# Mutating an antibody Fv against PHIKZ252

Target, PHIKZ252: MKYVFSLIITMVAMSVNAQPVTVSSCYVLHSLAKNMVQFYTNGGEPLEMYAILQDELSIAIDKNQSDKALAINIALDNVDVIYQNLTDPALKLLAKSEGSDLGEMLTEKLSNGCFNIVGEELYDN

Starting Fv, numbered sequentially along each chain: VH: QVQLQQSGPRLVRPSQTLSLTCAISGDSINSKIIYWSWIRQSPSRGLEWLGRTTPVYEGLNDYAVSVKSRITVNPDTSRNQFTLQLNSVTPEDTALYYCARSRRVTSPFDIWGQGTLVTVSS VL: QSALTQPASVSGSPGQSITISCTGTSSDIGLGNYVSWYQQHPDKAPKVLLYEVSKRPSGVSSRFSGSKSGNTASLTISGLQAEDQADYHCSSYAVLRGQVFGGGTKLTVL

Here is the predicted structure of the unmutated complex.
Amino acid sequence: MKYVFSLIITMVAMSVNAQPVTVSSCYVLHSLAKNMVQFYTNGGEPLEMYAILQDELSIAIDKNQSDKALAINIALDNVDVIYQNLTDPALKLLAKSEGSDLGEMLTEKLSNGCFNIVGEELYDN
Amino acid sequence: QVQLQQSGPRLVRPSQTLSLTCAISGDSINSKIIYWSWIRQSPSRGLEWLGRTTPVYEGLNDYAVSVKSRITVNPDTSRNQFTLQLNSVTPEDTALYYCARSRRVTSPFDIWGQGTLVTVSS
Amino acid sequence: QSALTQPASVSGSPGQSITISCTGTSSDIGLGNYVSWYQQHPDKAPKVLLYEVSKRPSGVSSRFSGSKSGNTASLTISGLQAEDQADYHCSSYAVLRGQVFGGGTKLTVL
């Protein structure tokens, strides 16, 4: 797997190394964030989520799905942050007092953050 | 070129708040794609990451569990710097404190400040 | 207690190759976690040598190489030189614990 993706990435590496965040990546990230929140709410653990996302990343790279691969990388960077904030008693209490769904709030923060950086180059050397 | 210049007191009494500042030149604290961290080093525990700014998800905290109850890391956009505040310090907090940059949560810390040795004692 | 285990010291002679190990668990090294290595000379801040297990930043000698197998990452220094005498730290991203470091390895060049 790594050998095949190294060859493909090296052949495409000049365009992939300058890979900007796209609107498409951010819609994928929104879906990933929702899935992550649902997974944790159903009792899933961050280590399991990390493993799932690493497998999905490998598949996205194998299929040359660069927008999806970028979104998965952003999700990987936020496995801990989403979990820790989703399970934080103070944030749970704050969301409840405001009549807000904490999971939706975290999902929107991550996806809105992604939309705010459309056009930026991420994960370059 | 990016440089990080640290400032702050070198001696802090137990139970007080340790406050350090990291001034950034050649880069911007407002970057949405760069993380700014505090790391400390002591003979007994080696290097320890303490916490970082969260440019993608403003208003959320990303701190090491060991200090989460006592730490605050704040950007200061008007001065292009960020700060560390560590409350209720004990002699166990005596260490050489660094600020550092990374381009990804999992990326290496590629730019470091000069270090500030902070001693916590009466 | 450091999360990652490194030997406290290692030594070698000029021209030799040496390897420094960094051992953790599946949660901090074994699950595709990226590993970084830092060189630290006395009274200096750490300097990145390797990232993403085996990648070298611009300006880092090809004498430094890295690998990972199971729960152990390795830094290899070939063609050992006097200026390689320093402390070496490994680091990884550990789920729920953030960035974690090894205890450091003092390399002596004899």

All structures here were predicted, and every change in binding was computed from them rather than measured.

Step 1. Heavy-chain Y57R/light-chain Y93T replaced two tyrosines: Y57 lay against target N78, V81 and L110, and Y93 hydrogen-bonded to target D80. Predicted affinity decreased sharply, and the starting design remained the baseline. The variant could not be placed reliably. Burying a charge or losing the hydrogen bond could have been responsible.

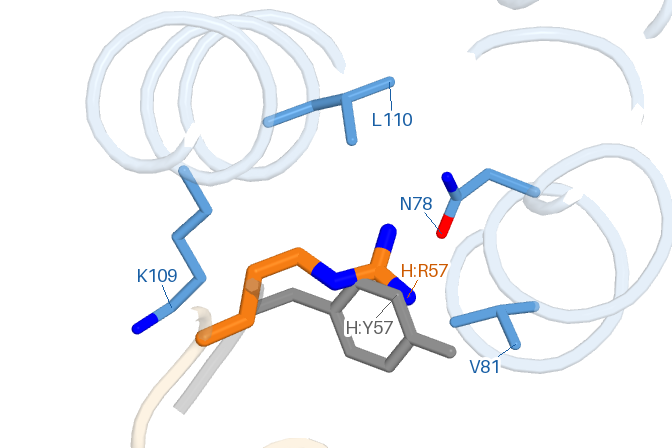
Heavy-chain Y57R overlaid on the earlier pose, with the old side chain gray, the new one orange, and target N78, V81, K109 and L110 blue. These views use one predicted model apiece and draw its polar contacts as dashes; the description keeps to bonds found in a majority of the models.

Step 2. Before heavy-chain V56I/light-chain L96P, V56 touched target G113, while L96 touched target P46 and Y83 and made a backbone hydrogen bond to D80. The modelled interface improved, and both mutations entered the baseline. In a shifted pose, I56 also reached target I117, while P96 kept only P46. Heavy-chain Y57 and Y63 gained hydrogen bonds to target L106 and Q84, respectively. Isoleucine's extra carbon or proline's rigidity may have favored this seating.

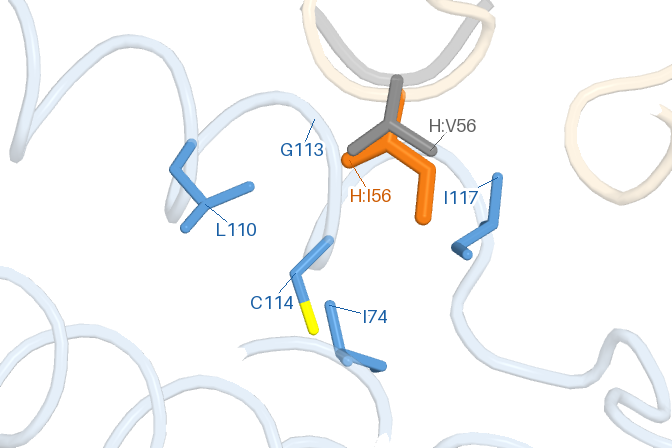
Heavy-chain V56I with target L110, G113 and I117.

Step 3. Heavy-chain R103S/R104L removed two arginines. R103 had formed a salt bridge with target D124; R104 had formed one with target D77 and hydrogen-bonded to N73. The modelled interaction got much weaker, and the pair was dropped. No dependable pose emerged, but neither replacement could pair with an acid as arginine had, a plausible cause.

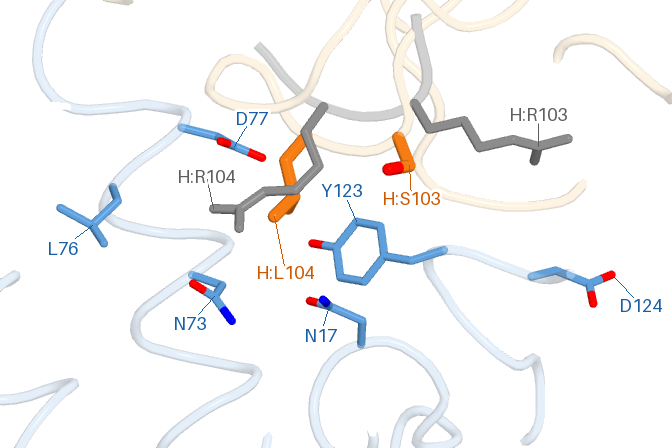
Heavy-chain R103S/R104L with target N73, D77, Y123 and D124.

Step 4. Heavy-chain K32M/T106Y changed a lysine resting on target I117 and a threonine grazing target Y50. The modelled interface deteriorated badly, so the baseline stood. M32 added target L122 and Y106 met target A13, but the pose moved, and heavy-chain Y57 lost target V81, I82 and its bond to the L106 backbone. The new contacts apparently could not repay that displacement.

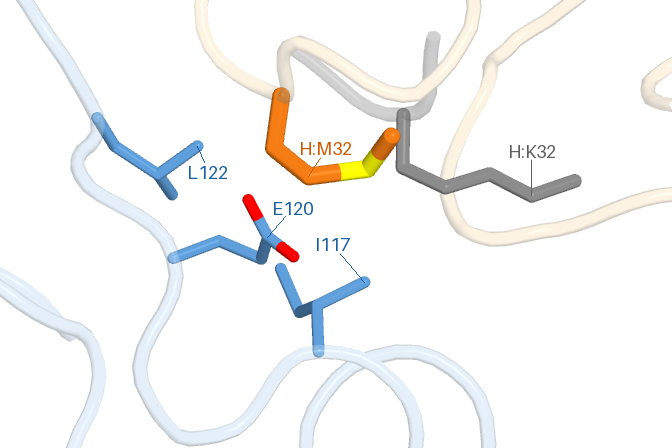
Heavy-chain K32M with target I117, E120 and L122.

Step 5. In heavy-chain R52W/L60Q, the original arginine only brushed target D77, whereas the leucine sat against target N85, L106 and K109. The pair was expected to reduce affinity greatly and was discarded. With no trustworthy pose, the cause stayed uncertain: tryptophan may have crowded the loop, or polar glutamine may have suited the leucine's site poorly.

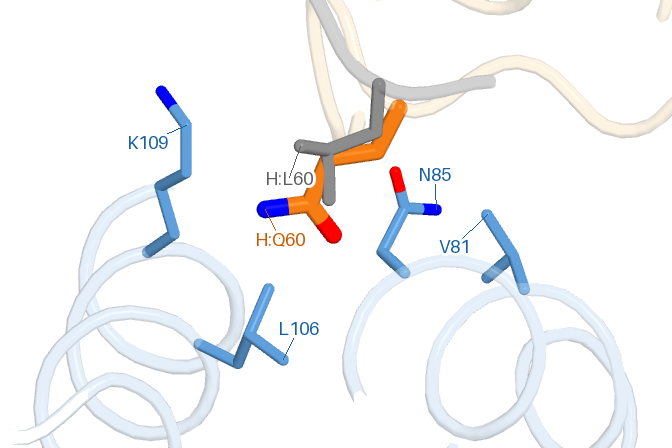
Heavy-chain L60Q overlaid on the earlier pose, with target N85, L106 and K109.

Step 6. Heavy-chain Y57E/R104S altered the tyrosine lodged among target N78, V81, I82, L106, K109 and L110, and the arginine holding target N73 and D77. A large decrease in predicted affinity left the baseline in place. The complex could not be modelled with confidence. A carboxylate among hydrophobic residues and a missing salt bridge were both plausible costs.

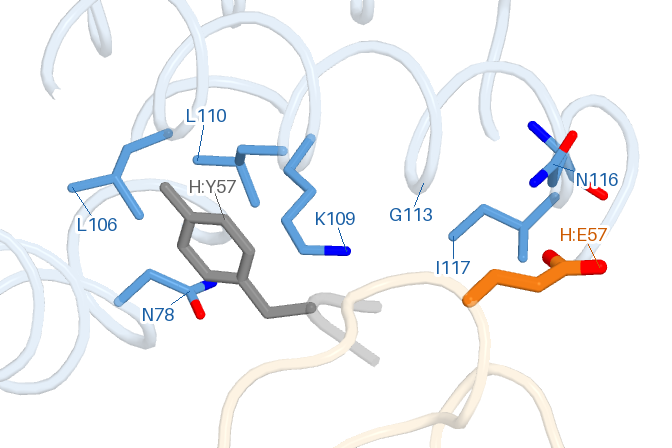
Heavy-chain Y57E overlaid on the earlier pose, with target N78, L106, K109 and L110.

Step 7. Heavy-chain L60I/light-chain S27H changed the leucine beside target N85, L106 and K109 and a serine touching target L47. The modelled interaction became far weaker, and neither mutation was kept. No reliable contacts were available to explain this. Isoleucine's branching near the backbone or histidine's bulk might have fitted poorly.

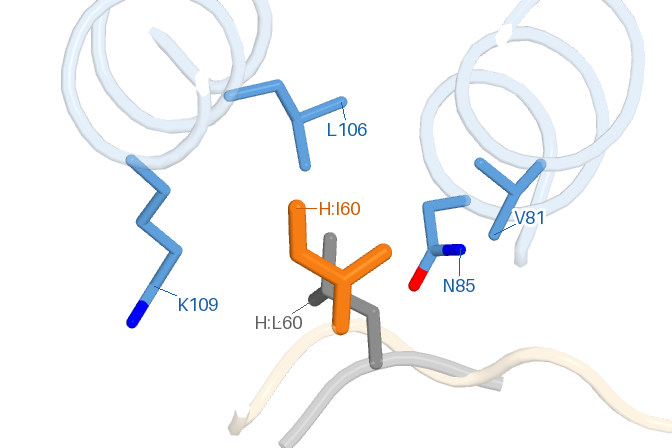
Heavy-chain L60I with target V81, N85, L106 and K109.

Step 8. Light-chain L31F/V95T involved a leucine contacting target Y3 and L47 and a valine contacting target P46, L47 and Y50. Predicted affinity increased, making this the baseline. Both new residues lay against L47 and Y50, and T95 hydrogen-bonded to target D80. Light-chain Y34 gained a bond to target Q54, while heavy-chain Y63 lost its bond to target Q84. Threonine may have helped by adding a hydroxyl to a valine-like shape, though its effect was not isolated.

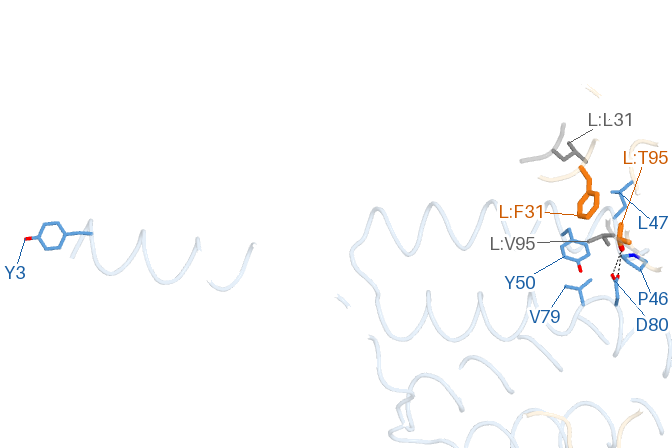
Light-chain L31F/V95T with target P46, L47, Y50 and D80.

Step 9. Heavy-chain E58Q neutralized a CDR-H2 glutamate in marginal contact with target K109. Predicted affinity was essentially unchanged, and the baseline kept E58. Glutamine met K109 just as lightly, suggesting that the opposite charges had contributed little.

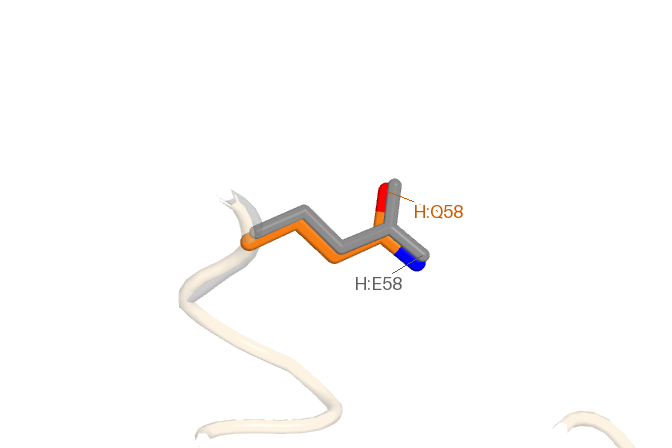
Heavy-chain E58Q, with no target residue near enough to draw.

Step 10. Heavy-chain R103S, this time alone, shortened a CDR-H3 arginine that now leaned on target N125. The modelled interaction held about level, and the mutation was not adopted. Serine made no consistent target contact. R103 thus seemed dispensable, pointing to R104L as the likelier problem in step 3, although the baseline had since changed.

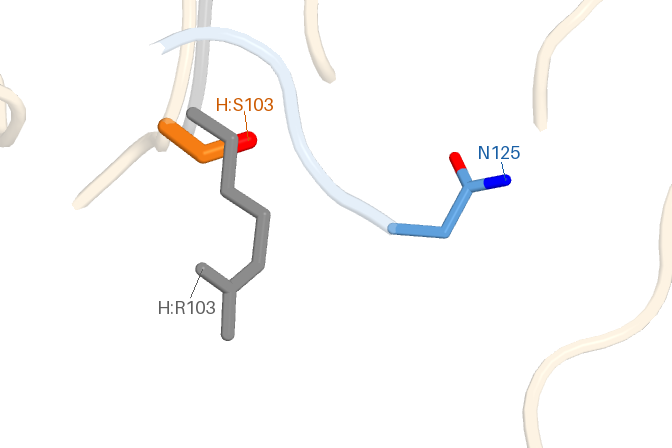
Heavy-chain R103S with target N125.

Step 11. Light-chain F31Y added a hydroxyl to the ring facing target L47 and Y50. The modelled interface neither improved nor deteriorated appreciably, so F31 stayed. Tyrosine retained both contacts, though heavy-chain N61 lost a backbone bond to target N85. The two rings appeared interchangeable here.

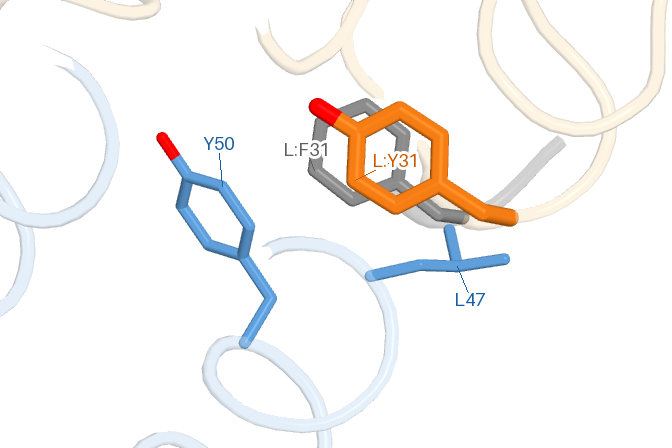
Light-chain F31Y with target L47 and Y50.

Step 12. Heavy-chain I56V/R104G trimmed the isoleucine on target G113 and I117 and removed the side chain bonded to target N73 and D77. The modelled interaction got weaker, and the pair was set aside. V56 kept both neighbors, but G104 scarcely reached D77. The pose shifted, pulling heavy-chain Y57 off target V81 and I82. Losing the arginine seemed the likelier cause, consistent with steps 3 and 6.

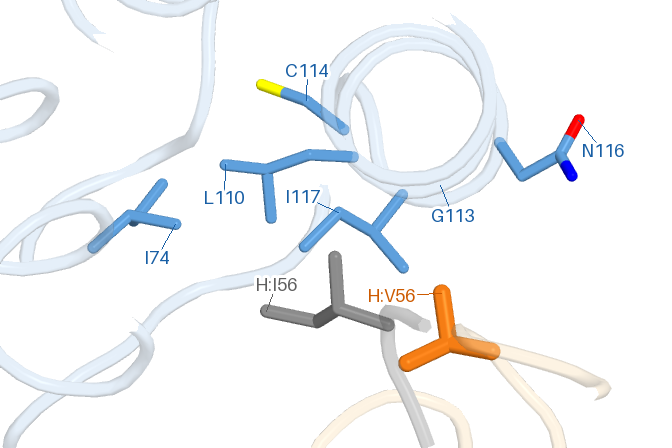
Heavy-chain I56V with target L110, G113 and I117.

Step 13. Heavy-chain Y57L exchanged the tyrosine that nestled between target helices and hydrogen-bonded to the target L106 backbone. Little change in predicted affinity followed, and the baseline retained tyrosine. Leucine lost L106 but still touched target N78, V81, I82, K109 and L110. Hydrophobic filling therefore appeared to matter more than aromaticity or the hydrogen bond.

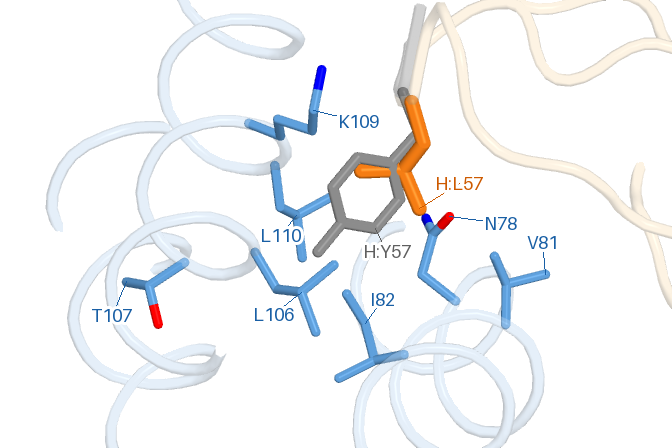
Heavy-chain Y57L with target N78, V81, I82, L106 and L110.

Step 14. Heavy-chain Y35F/light-chain F31S changed a tyrosine skimming target D77 and the phenylalanine on target L47 and Y50. The modelled interaction was about as strong as before; neither mutation was carried forward. F35 settled against D77, S31 kept only L47, and light-chain T95 also lost Y50. Either the ring at position 31 was unnecessary or F35 offset its loss.

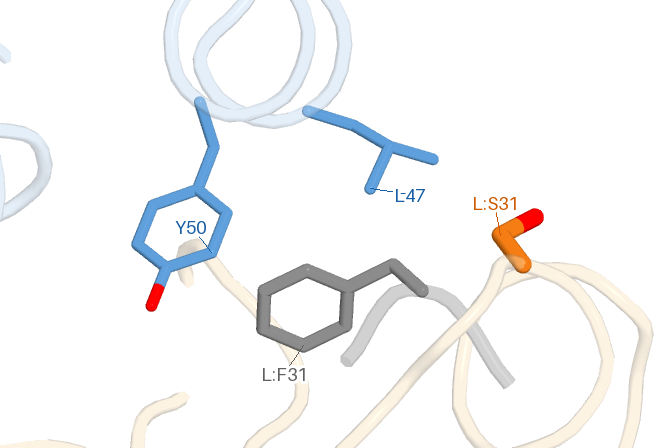
Light-chain F31S with target L47 and Y50.

Step 15. Heavy-chain I56H/Y57S put polar residues where isoleucine had met target G113 and I117 and tyrosine had filled the site around target V81, I82 and L110. The modelled interface deteriorated, and the baseline was retained. H56 touched only I117, and S57 made just a hydrogen bond to target N78. Given that leucine had been tolerated at 57, lost hydrophobic packing was a likely reason.

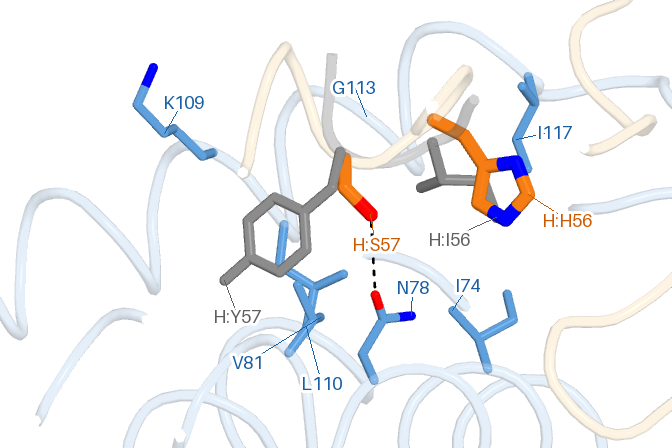
Heavy-chain I56H/Y57S with target N78, V81, L110, G113 and I117.

Step 16. Light-chain Y93R replaced the CDR-L3 tyrosine hydrogen-bonded to target D80. This mutation was expected to enhance affinity and joined the baseline. R93 formed a salt bridge with D80, while light-chain Y34 traded its bond to target Q54 for contact with Y50. Pairing the aspartate with a positive charge probably supplied the gain.

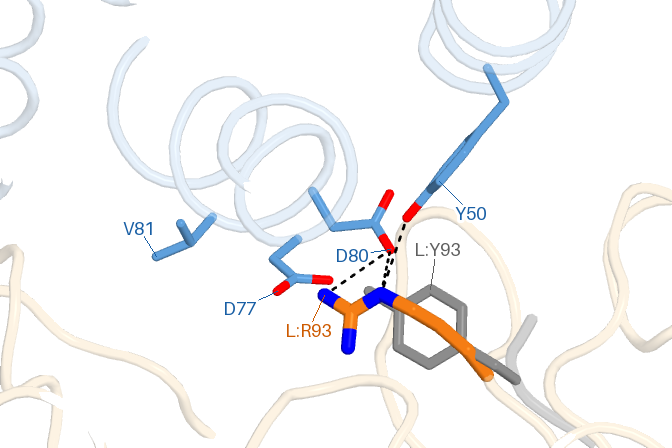
Light-chain Y93R with target Y50, D77, D80 and V81.

Step 17. Light-chain P96T changed a proline that rested on target P46 and Y83 and made a backbone hydrogen bond to Q84. Predicted affinity decreased, so proline stayed. Threonine preserved the packing, but its backbone bond went to target D80, and light-chain R93 moved from lying against D80 toward target Y50, L76 and D77. Proline may have held the loop in a more favorable shape.

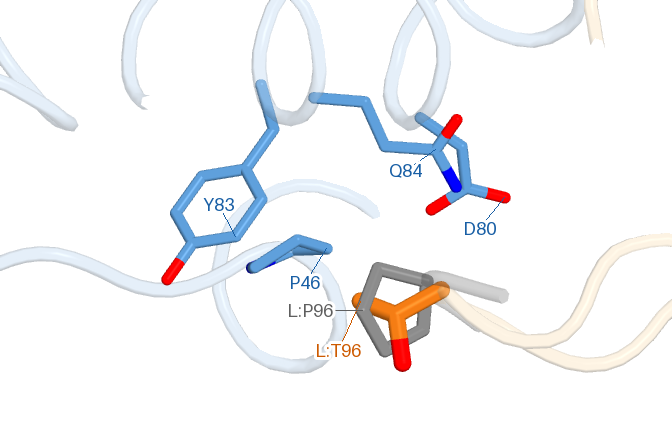
Light-chain P96T with target P46, D80, Y83 and Q84.

The best design was the baseline from step 16, carrying heavy-chain V56I and light-chain L31F/Y93R/V95T/L96P. Its interface was modelled with confidence, and its predicted affinity was far above that of the starting Fv.

Final Fv: VH: QVQLQQSGPRLVRPSQTLSLTCAISGDSINSKIIYWSWIRQSPSRGLEWLGRTTPIYEGLNDYAVSVKSRITVNPDTSRNQFTLQLNSVTPEDTALYYCARSRRVTSPFDIWGQGTLVTVSS VL: QSALTQPASVSGSPGQSITISCTGTSSDIGFGNYVSWYQQHPDKAPKVLLYEVSKRPSGVSSRFSGSKSGNTASLTISGLQAEDQADYHCSSRATPRGQVFGGGTKLTVL

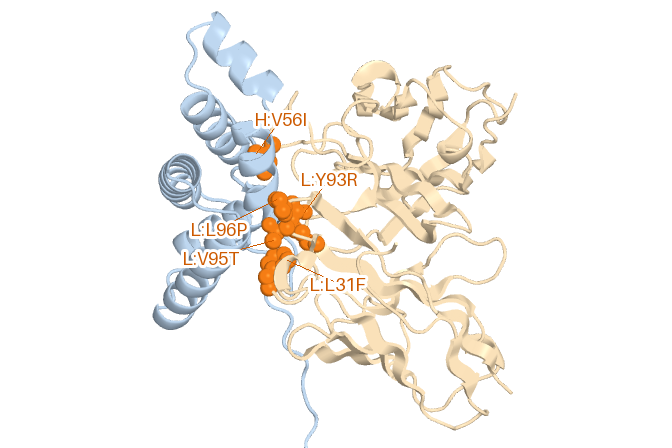
The whole final complex, with the target pale blue, the binder pale orange and side chains that differ from the start as orange spheres.

Against this target, the predictions favored positive charge opposite two helical aspartates: heavy-chain R104 at target D77 and light-chain R93 at target D80, with light-chain T95 adding a hydrogen bond to the latter. They also favored a hydrophobic CDR-H2, with heavy-chain I56 near target G113, tyrosine or leucine at 57 against target V81, I82 and L110, and L60 beside target N85 and K109. Proline was preferred at light-chain 96, next to target P46 and Y83. Heavy-chain 58 and 103 and light-chain 31 tolerated the substitutions tried.

The predictions argued against replacing light-chain P96 with threonine, removing heavy-chain R104, putting charged or small polar residues at heavy-chain 57, or altering heavy-chain L60. Those heavy-chain cautions are less certain, because each rested on paired mutations.